Interviewer: The target is YopX protein: MRELKFRVWDGTEMHYPPRKGDITSFVLTQNGEVWNSDNCPLTPEEEKSIVVMQYTGLKDKNGKEIYEGDILQYIWKSANGAEWKETQQVFIGEHTSEEMGNIIVGVHTGSLSLDKDGAEKYEVIGNVHENPELLKK

The starting binder is: GEERIRRAIRRARNRLLSMDGSDADALPLKFAFIRIFREARDDESGFARLASLPPEERSEKLAALRENFPDSLRRRPELADAIDAAQ

A model of the two together, with the target as the first chain:
Amino acid sequence: MRELKFRVWDGTEMHYPPRKGDITSFVLTQNGEVWNSDNCPLTPEEEKSIVVMQYTGLKDKNGKEIYEGDILQYIWKSANGAEWKETQQVFIGEHTSEEMGNIIVGVHTGSLSLDKDGAEKYEVIGNVHENPELLKK
Amino acid sequence: GEERIRRAIRRARNRLLSMDGSDADALPLKFAFIRIFREARDDESGFARLASLPPEERSEKLAALRENFPDSLRRRPELADAIDAAQ
Repeated sequence: MRELKFRVWDGTEMHYPPRKGDITSFVLTQNGEVWNSDNCPLTPEEEKSIVVMQYTGLKDKNGKEIYEGDILQYIWKSANGAEWKETQQVFIGEHTSEEMGNIIVGVHTGSLSLDKDGAEKYEVIGNVHENPELLKK
Repeated sequence: GEERIRRAIRRARNRLLSMDGSDADALPLKFAFIRIFREARDDESGFARLASLPPEERSEKLAALRENFPDSLRRRPELADAIDAAQ
């Protein structure tokens, strides 16, 4: 069983799971509700700004943990010396790959599923909340 | 004609999807293939668009796979055969 942890984007800041002994900013209830650290449900205004992102259980080439919403970069050189670069967003769920025509269930980058061997070839360069510009041209 | 080409492209795609994830060429080949479909994409399926290209243009796009992955394709004759059949 993979670690069960999540991060929260509150509309302005990203909140990661705290180190042991540190105060948590958010609590996830058994039915999937996000509460504040005072054991109170979020207000409707707070809920509008909150995005919960699961840890995928995968790590990038540098050992950095990959979360839902992360932006990954893969760079390689072909046999003739050309350098190639792919920038991909991380998703969890069911998706049909337009290019490959298959159904993916689980962790993926839209076009391809993402597993441990694949993840180790990528580098996390940001996430869609802090770095939306990385998915633009 | 075009139906034969579509089947050859589908075979190549299926060989790519079945590659072992530990294979160093798995991601590069998959992305090279995906880029070809994205350049040709105008409808729901990129391989249908690739199959409808003029033969010279389709051959040129597919020849890039051989140039960039000669050793990988030599080791994978079924994939190489599917790519050849699609030209």

Designer: All structures and binding effects here are computed, not measured.

Interviewer: The first trial changes binder G to N at position 21, F to L at position 31 and I to V at position 34. The loop glycine grazes target D117; in helix 2, phenylalanine contacts Y74, Q88 and Y122, and isoleucine M100. Keep or toss?

Designer: Keep; predicted binding improves, making this the parent sequence. Asparagine hydrogen-bonds to target D115, leucine trades Q88 and Y122 for W76, and valine adds S111. Any of them could be responsible.

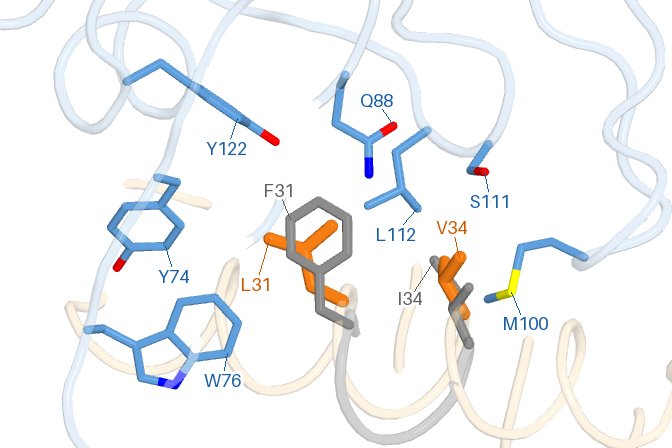
F to L at position 31 and I to V at position 34 near Y74, W76 and M100, with old side chains gray, new ones orange and target residues blue. Each close-up shows one of several predicted models, with close polar atoms joined by dashes; only those that persist from model to model count as bonds in the text.

Interviewer: Next, R to Y at position 35 and P to V at position 70, in helix 5. Arginine holds target W84, K85's backbone and E86; proline touches A79. Is affinity gained or lost?

Designer: Predicted affinity drops sharply. The binder shifts, tyrosine only brushes E86, and valine loses A79. The missing salt bridge to E86 may matter.

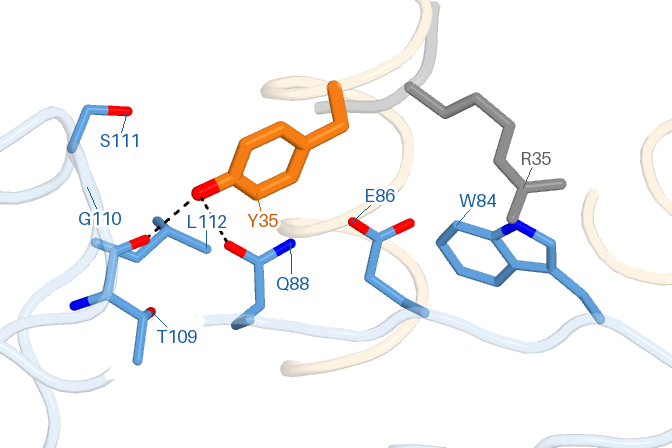
R to Y at position 35, near target W84 and E86.

Interviewer: Take D to G at position 23 and P to G at position 28. The loop aspartate skims target K121; the helix 2 proline rests against Y74 and W76. Tighter, looser or the same?

Designer: Looser, as modelled. Both glycines make only marginal contact, probably sacrificing aromatic packing and rigidity.

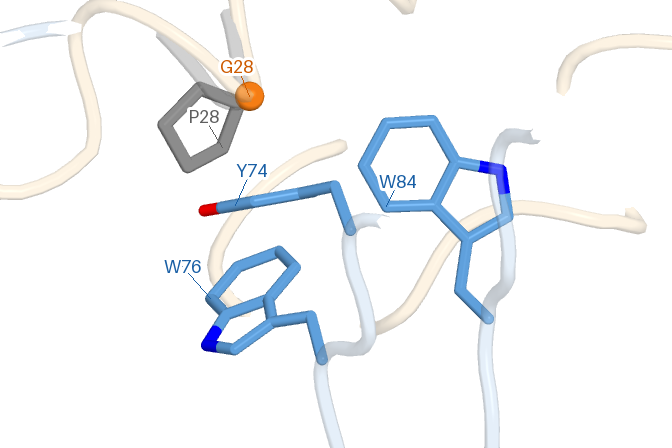
P to G at position 28, near target Y74 and W76.

Interviewer: Consider N to K at position 21 and L to T at position 27. Asparagine contacts target D115, D117 and G118; the helix 2 leucine, Y74, K121 and Y122. A better binder?

Designer: No, predicted to be poorer. Lysine forms a salt bridge with D115 but gives up asparagine's packing, and threonine loses Y74. Charge pairing apparently doesn't compensate.

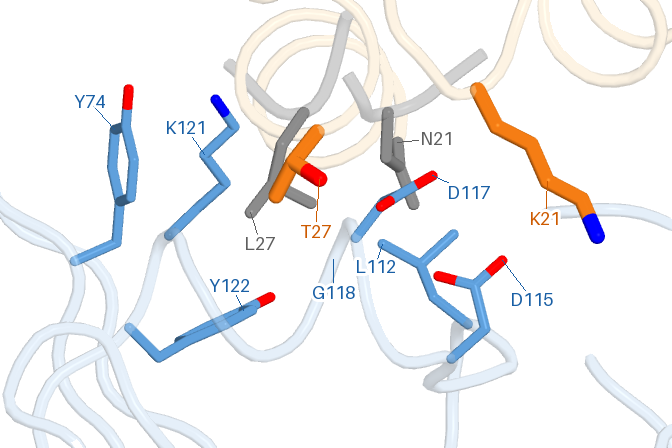
N to K at position 21 and L to T at position 27, near target D115 and Y74.

Interviewer: Now P to V at position 28, R to Y at position 41 and E to L at position 67. Proline meets target Y74 and W76, the loop arginine pairs with E98, and the helix 4 glutamate grazes N80. Keep or toss?

Designer: Toss; predicted binding worsens greatly. No reliable binding arrangement emerges, so contacts can't explain why.

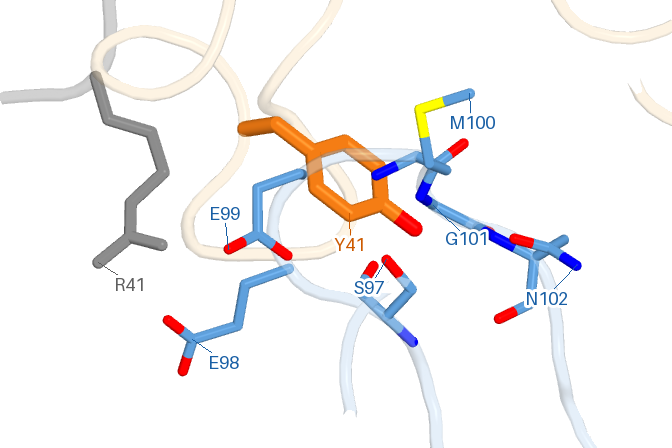
R to Y at position 41 near target E98, with the variant overlaid on the earlier pose.

Interviewer: In helix 2, take A to I at position 32 and F to M at position 37. Alanine touches target W84; phenylalanine, E99 and M100. Gain or loss?

Designer: A predicted gain, and the new parent sequence. Isoleucine stays on W84, perhaps covering more of its ring, and methionine on E99. Binder F33 and F47 pick up M100.

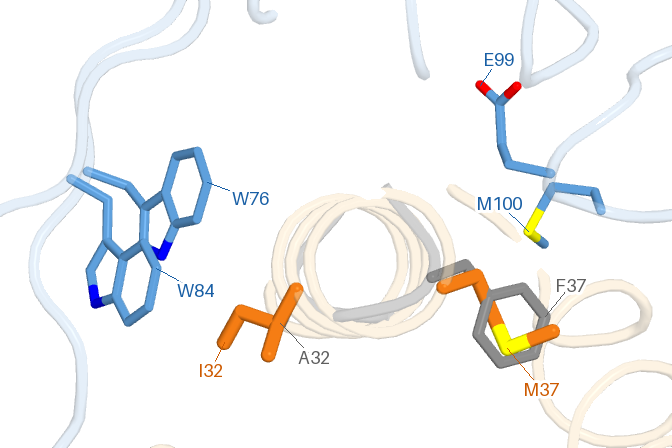
A to I at position 32 and F to M at position 37, near target W84 and E99.

Interviewer: Your verdict on A to P at position 24 and A to R at position 63? The first, in a loop, skims target Y74 and K121; the second, in helix 4, has no lasting contact.

Designer: Looser in the prediction. Neither adds contacts, and binder P28 loses W76. Proline may constrain the loop awkwardly.

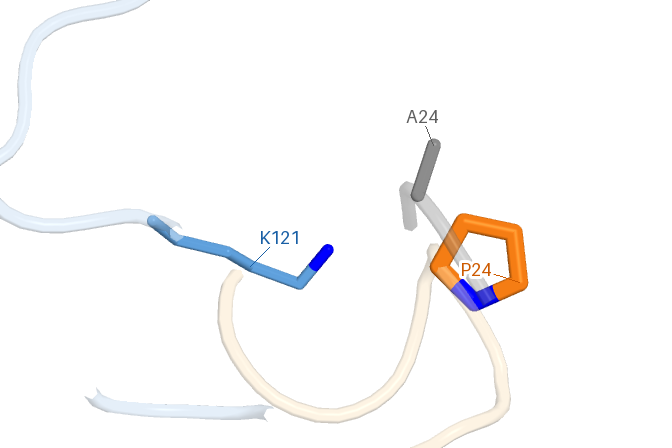
A to P at position 24, near target K121.

Interviewer: Do L to Q at position 31 and N to M at position 68 make a better binder? Leucine contacts target Y74, W76, E86 and L112; the helix 4 asparagine hydrogen-bonds to S78, A79 and W84.

Designer: No, a poorer one is predicted. Glutamine hydrogen-bonds to Q88 and Y122 but loses W76, while methionine packs without asparagine's bonds. Burying a polar group among aromatics may be costly.

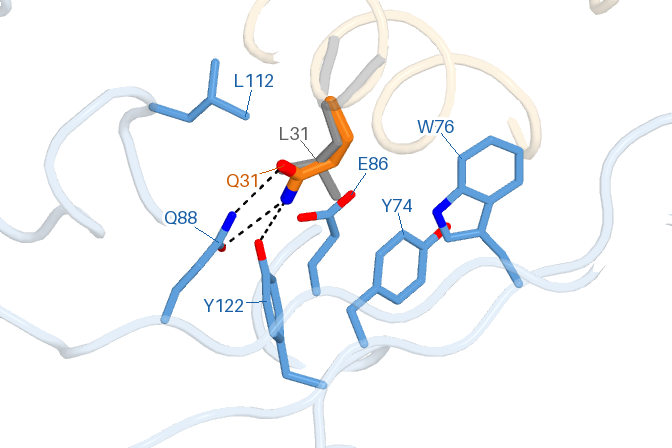
L to Q at position 31, near target W76, Q88 and Y122.

Interviewer: Next, F to P at position 47 and R to E at position 74. The helix 3 phenylalanine lies against target M100; the helix 5 arginine has no stable contact. Keep or toss?

Designer: Keep; computed binding improves, giving a new parent sequence. Proline hardly reaches M100 and glutamate stays uninvolved, but binder S45 and G46 now meet target E98, and R49 meets E99. Proline may reshape that stretch.

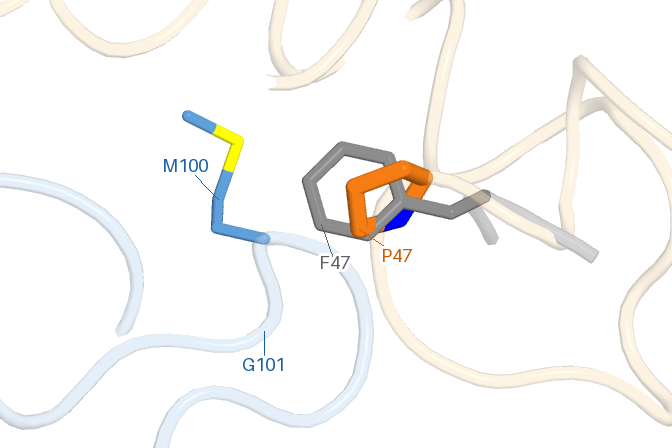
F to P at position 47, near target M100.

Interviewer: Take L to I at position 31, V to E at position 34 and G to R at position 46. Both hydrophobic residues contact target L112, and the loop glycine bonds to E98's backbone. Gain or loss?

Designer: A predicted loss. Isoleucine drops W76 and L112, glutamate hydrogen-bonds to S111 but leaves L112, and arginine loses E98. Nonpolar packing probably suffers.

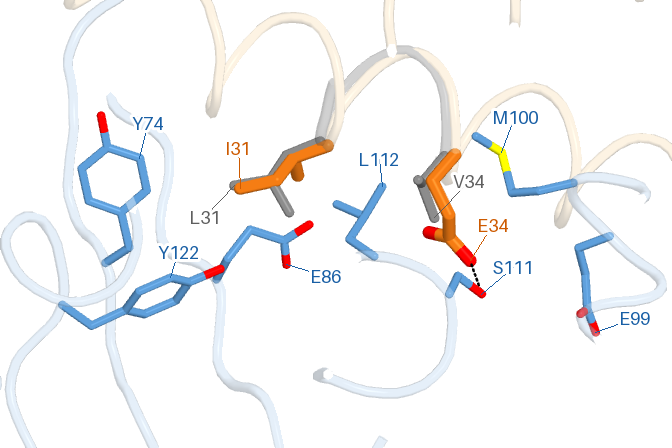
L to I at position 31 and V to E at position 34, near target S111 and L112.

Interviewer: Now R to I at position 13, I to Y at position 32 and P to V at position 47. The helix 1 arginine bonds to the backbone of target M100 and G101, isoleucine contacts W76 and W84, and proline brushes M100. Tighter or looser?

Designer: Much looser, as modelled. The new isoleucine touches M100 but cannot donate side-chain hydrogen bonds, tyrosine loses W76, and valine only skims E99. Each could contribute.

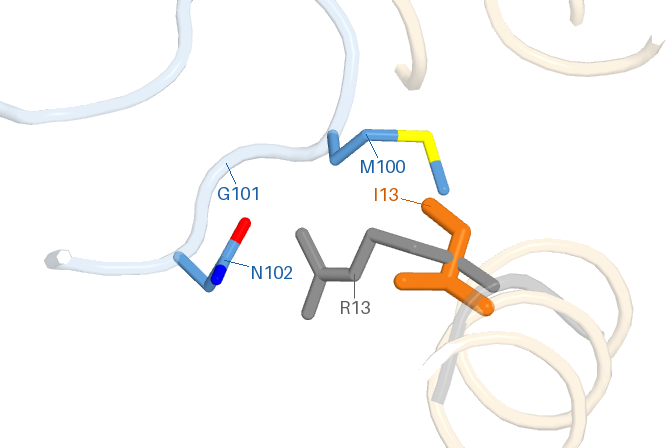
R to I at position 13, near target M100 and G101.

Interviewer: What about R to L at position 13, that same backbone contact, with R to K at position 49, where the helix 3 arginine lies against target E99? A better binder?

Designer: No, predicted to be poorer. Leucine retains only M100 packing, and lysine loses E99, suggesting that positive charge alone isn't enough there.

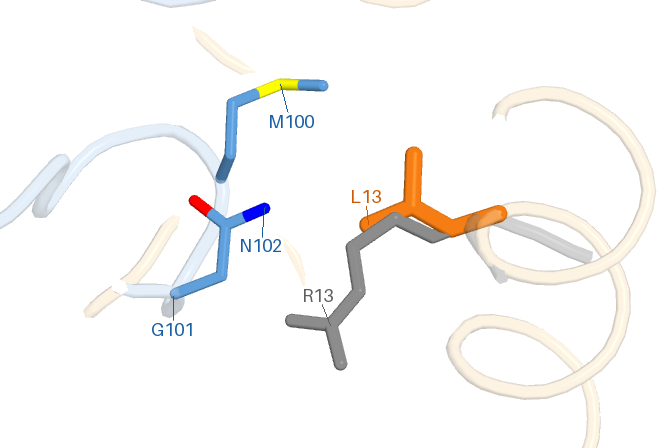
R to L at position 13, near target M100 and G101.

Interviewer: Consider N to A at position 21, R to I at position 35 and S to D at position 45. The originals contact target D115, E86 and, from a loop, E98, respectively. Keep or toss?

Designer: Toss; predicted binding is far weaker, with no dependable pose. Removing two polar anchors and placing an acid near E98 are plausible causes.

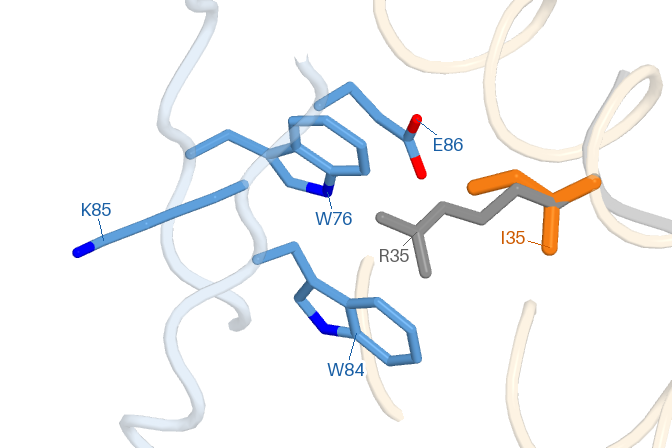
R to I at position 35, near target W84, K85 and E86.

Interviewer: Next, L to I at position 17 and E to D at position 67. The helix 1 leucine rests on target M100; glutamate grazes N80. Gain or loss?

Designer: Predicted affinity falls. Position 67 gains a backbone hydrogen bond to N80, but isoleucine merely brushes M100, perhaps because it branches differently.

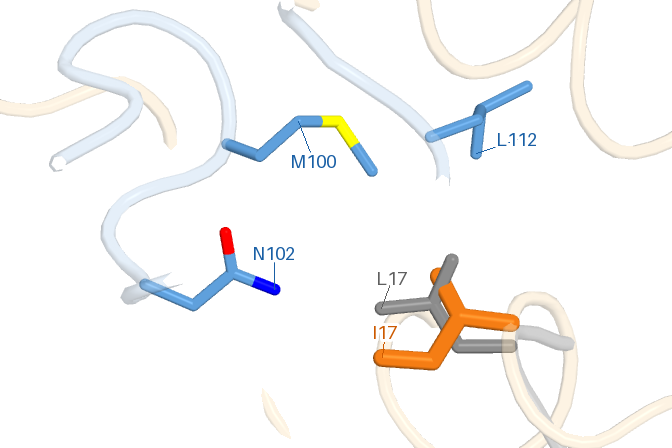
L to I at position 17, near target M100.

Interviewer: Your verdict on V to R at position 34 and R to Y at position 49? Valine sits against target M100, S111 and L112, and arginine against E99.

Designer: Far looser in the prediction. The new arginine forms salt bridges with E86 and E99 but abandons M100 and L112, and tyrosine loses E99. As with glutamate, a charge at position 34 seems a poor trade for packing.

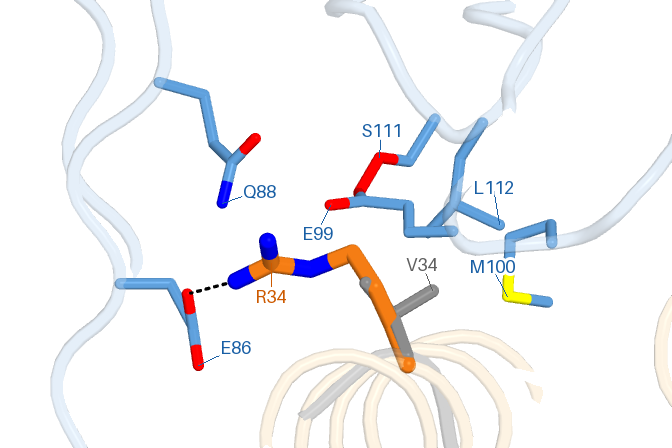
V to R at position 34, near target E86, E99 and L112.

Interviewer: Do K to S at position 30 and R to W at position 49 make a better binder? The helix 2 lysine touches target L112, and arginine E99.

Designer: No, a much poorer one is predicted. Serine keeps L112, but the binder repositions, with tryptophan on W84. Its bulk may not suit the original arrangement.

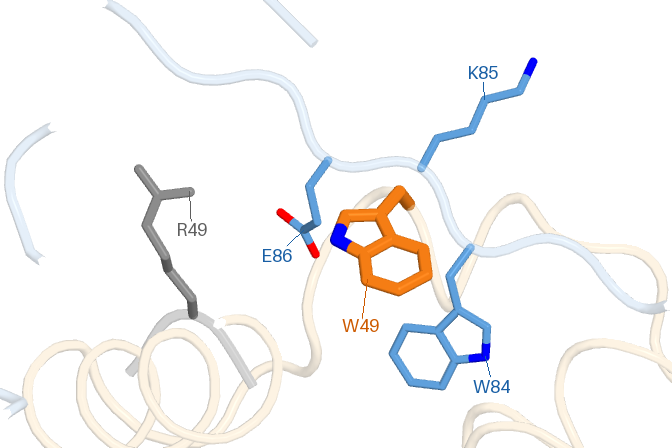
R to W at position 49 near target W84, with the old binder overlaid on the new pose.

Interviewer: Take A to W at position 24 and F to L at position 69, both in loops. Alanine skims target Y74 and K121; phenylalanine, W76 and S78. Keep or toss?

Designer: Toss; computed binding worsens greatly. Tryptophan engages L114, D115, D117 and G118, but leucine loses contact, the pose moves, and binder R13 releases M100 and G101. Accommodating the large ring may displace the binder.

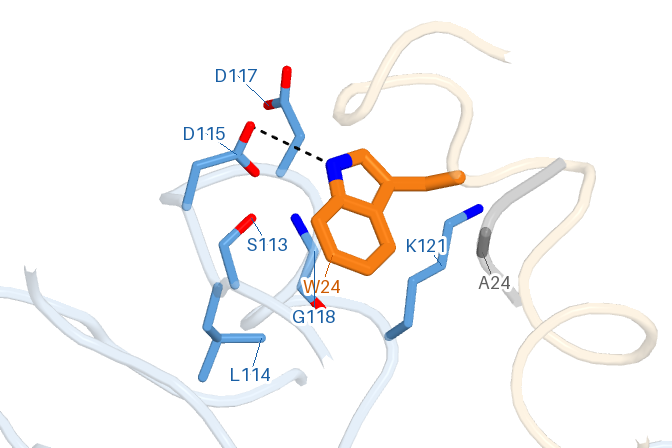
A to W at position 24 near target D115 and D117, with the old binder overlaid on the new pose.

Interviewer: Which design is best overall?

Designer: The ninth trial's, carrying the replacements from the first and sixth too. It is predicted to bind far better than the start: GEERIRRAIRRARNRLLSMDNSDADALPLKLIFVRIMREARDDESGPARLASLPPEERSEKLAALRENFPDSLERRPELADAIDAAQ

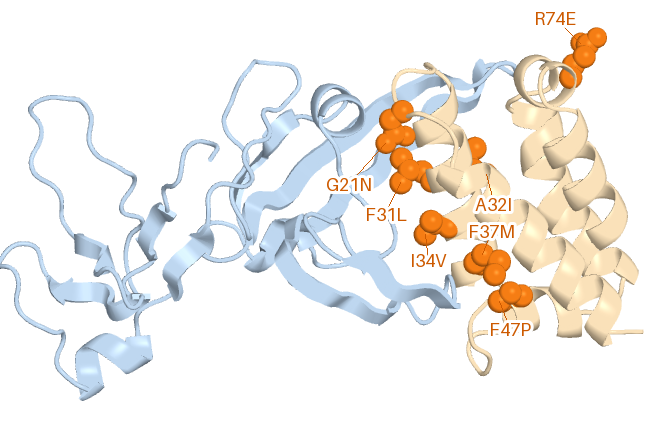
The final complex, target pale blue and binder pale orange, with changed side chains as orange spheres.

Interviewer: What does this target want?

Designer: Replacements came in groups, so individual roles are inferred. The predictions favor a nonpolar face on binder helix 2: L27, P28, L31, I32 and V34 against target Y74, W76, W84 and L112, with binder L17, F33 and M37 around M100.

Around that, they favor binder R13 bonding to the M100–G101 backbone, N21 to D115, R35 to K85 and E86, and N68 to S78 and W84, with S45, G46 and R49 beside E98 and E99. They disfavor charge at position 34, bulky aromatics at positions 24, 35 and 49, and trading away packing or polar anchors for new bonds.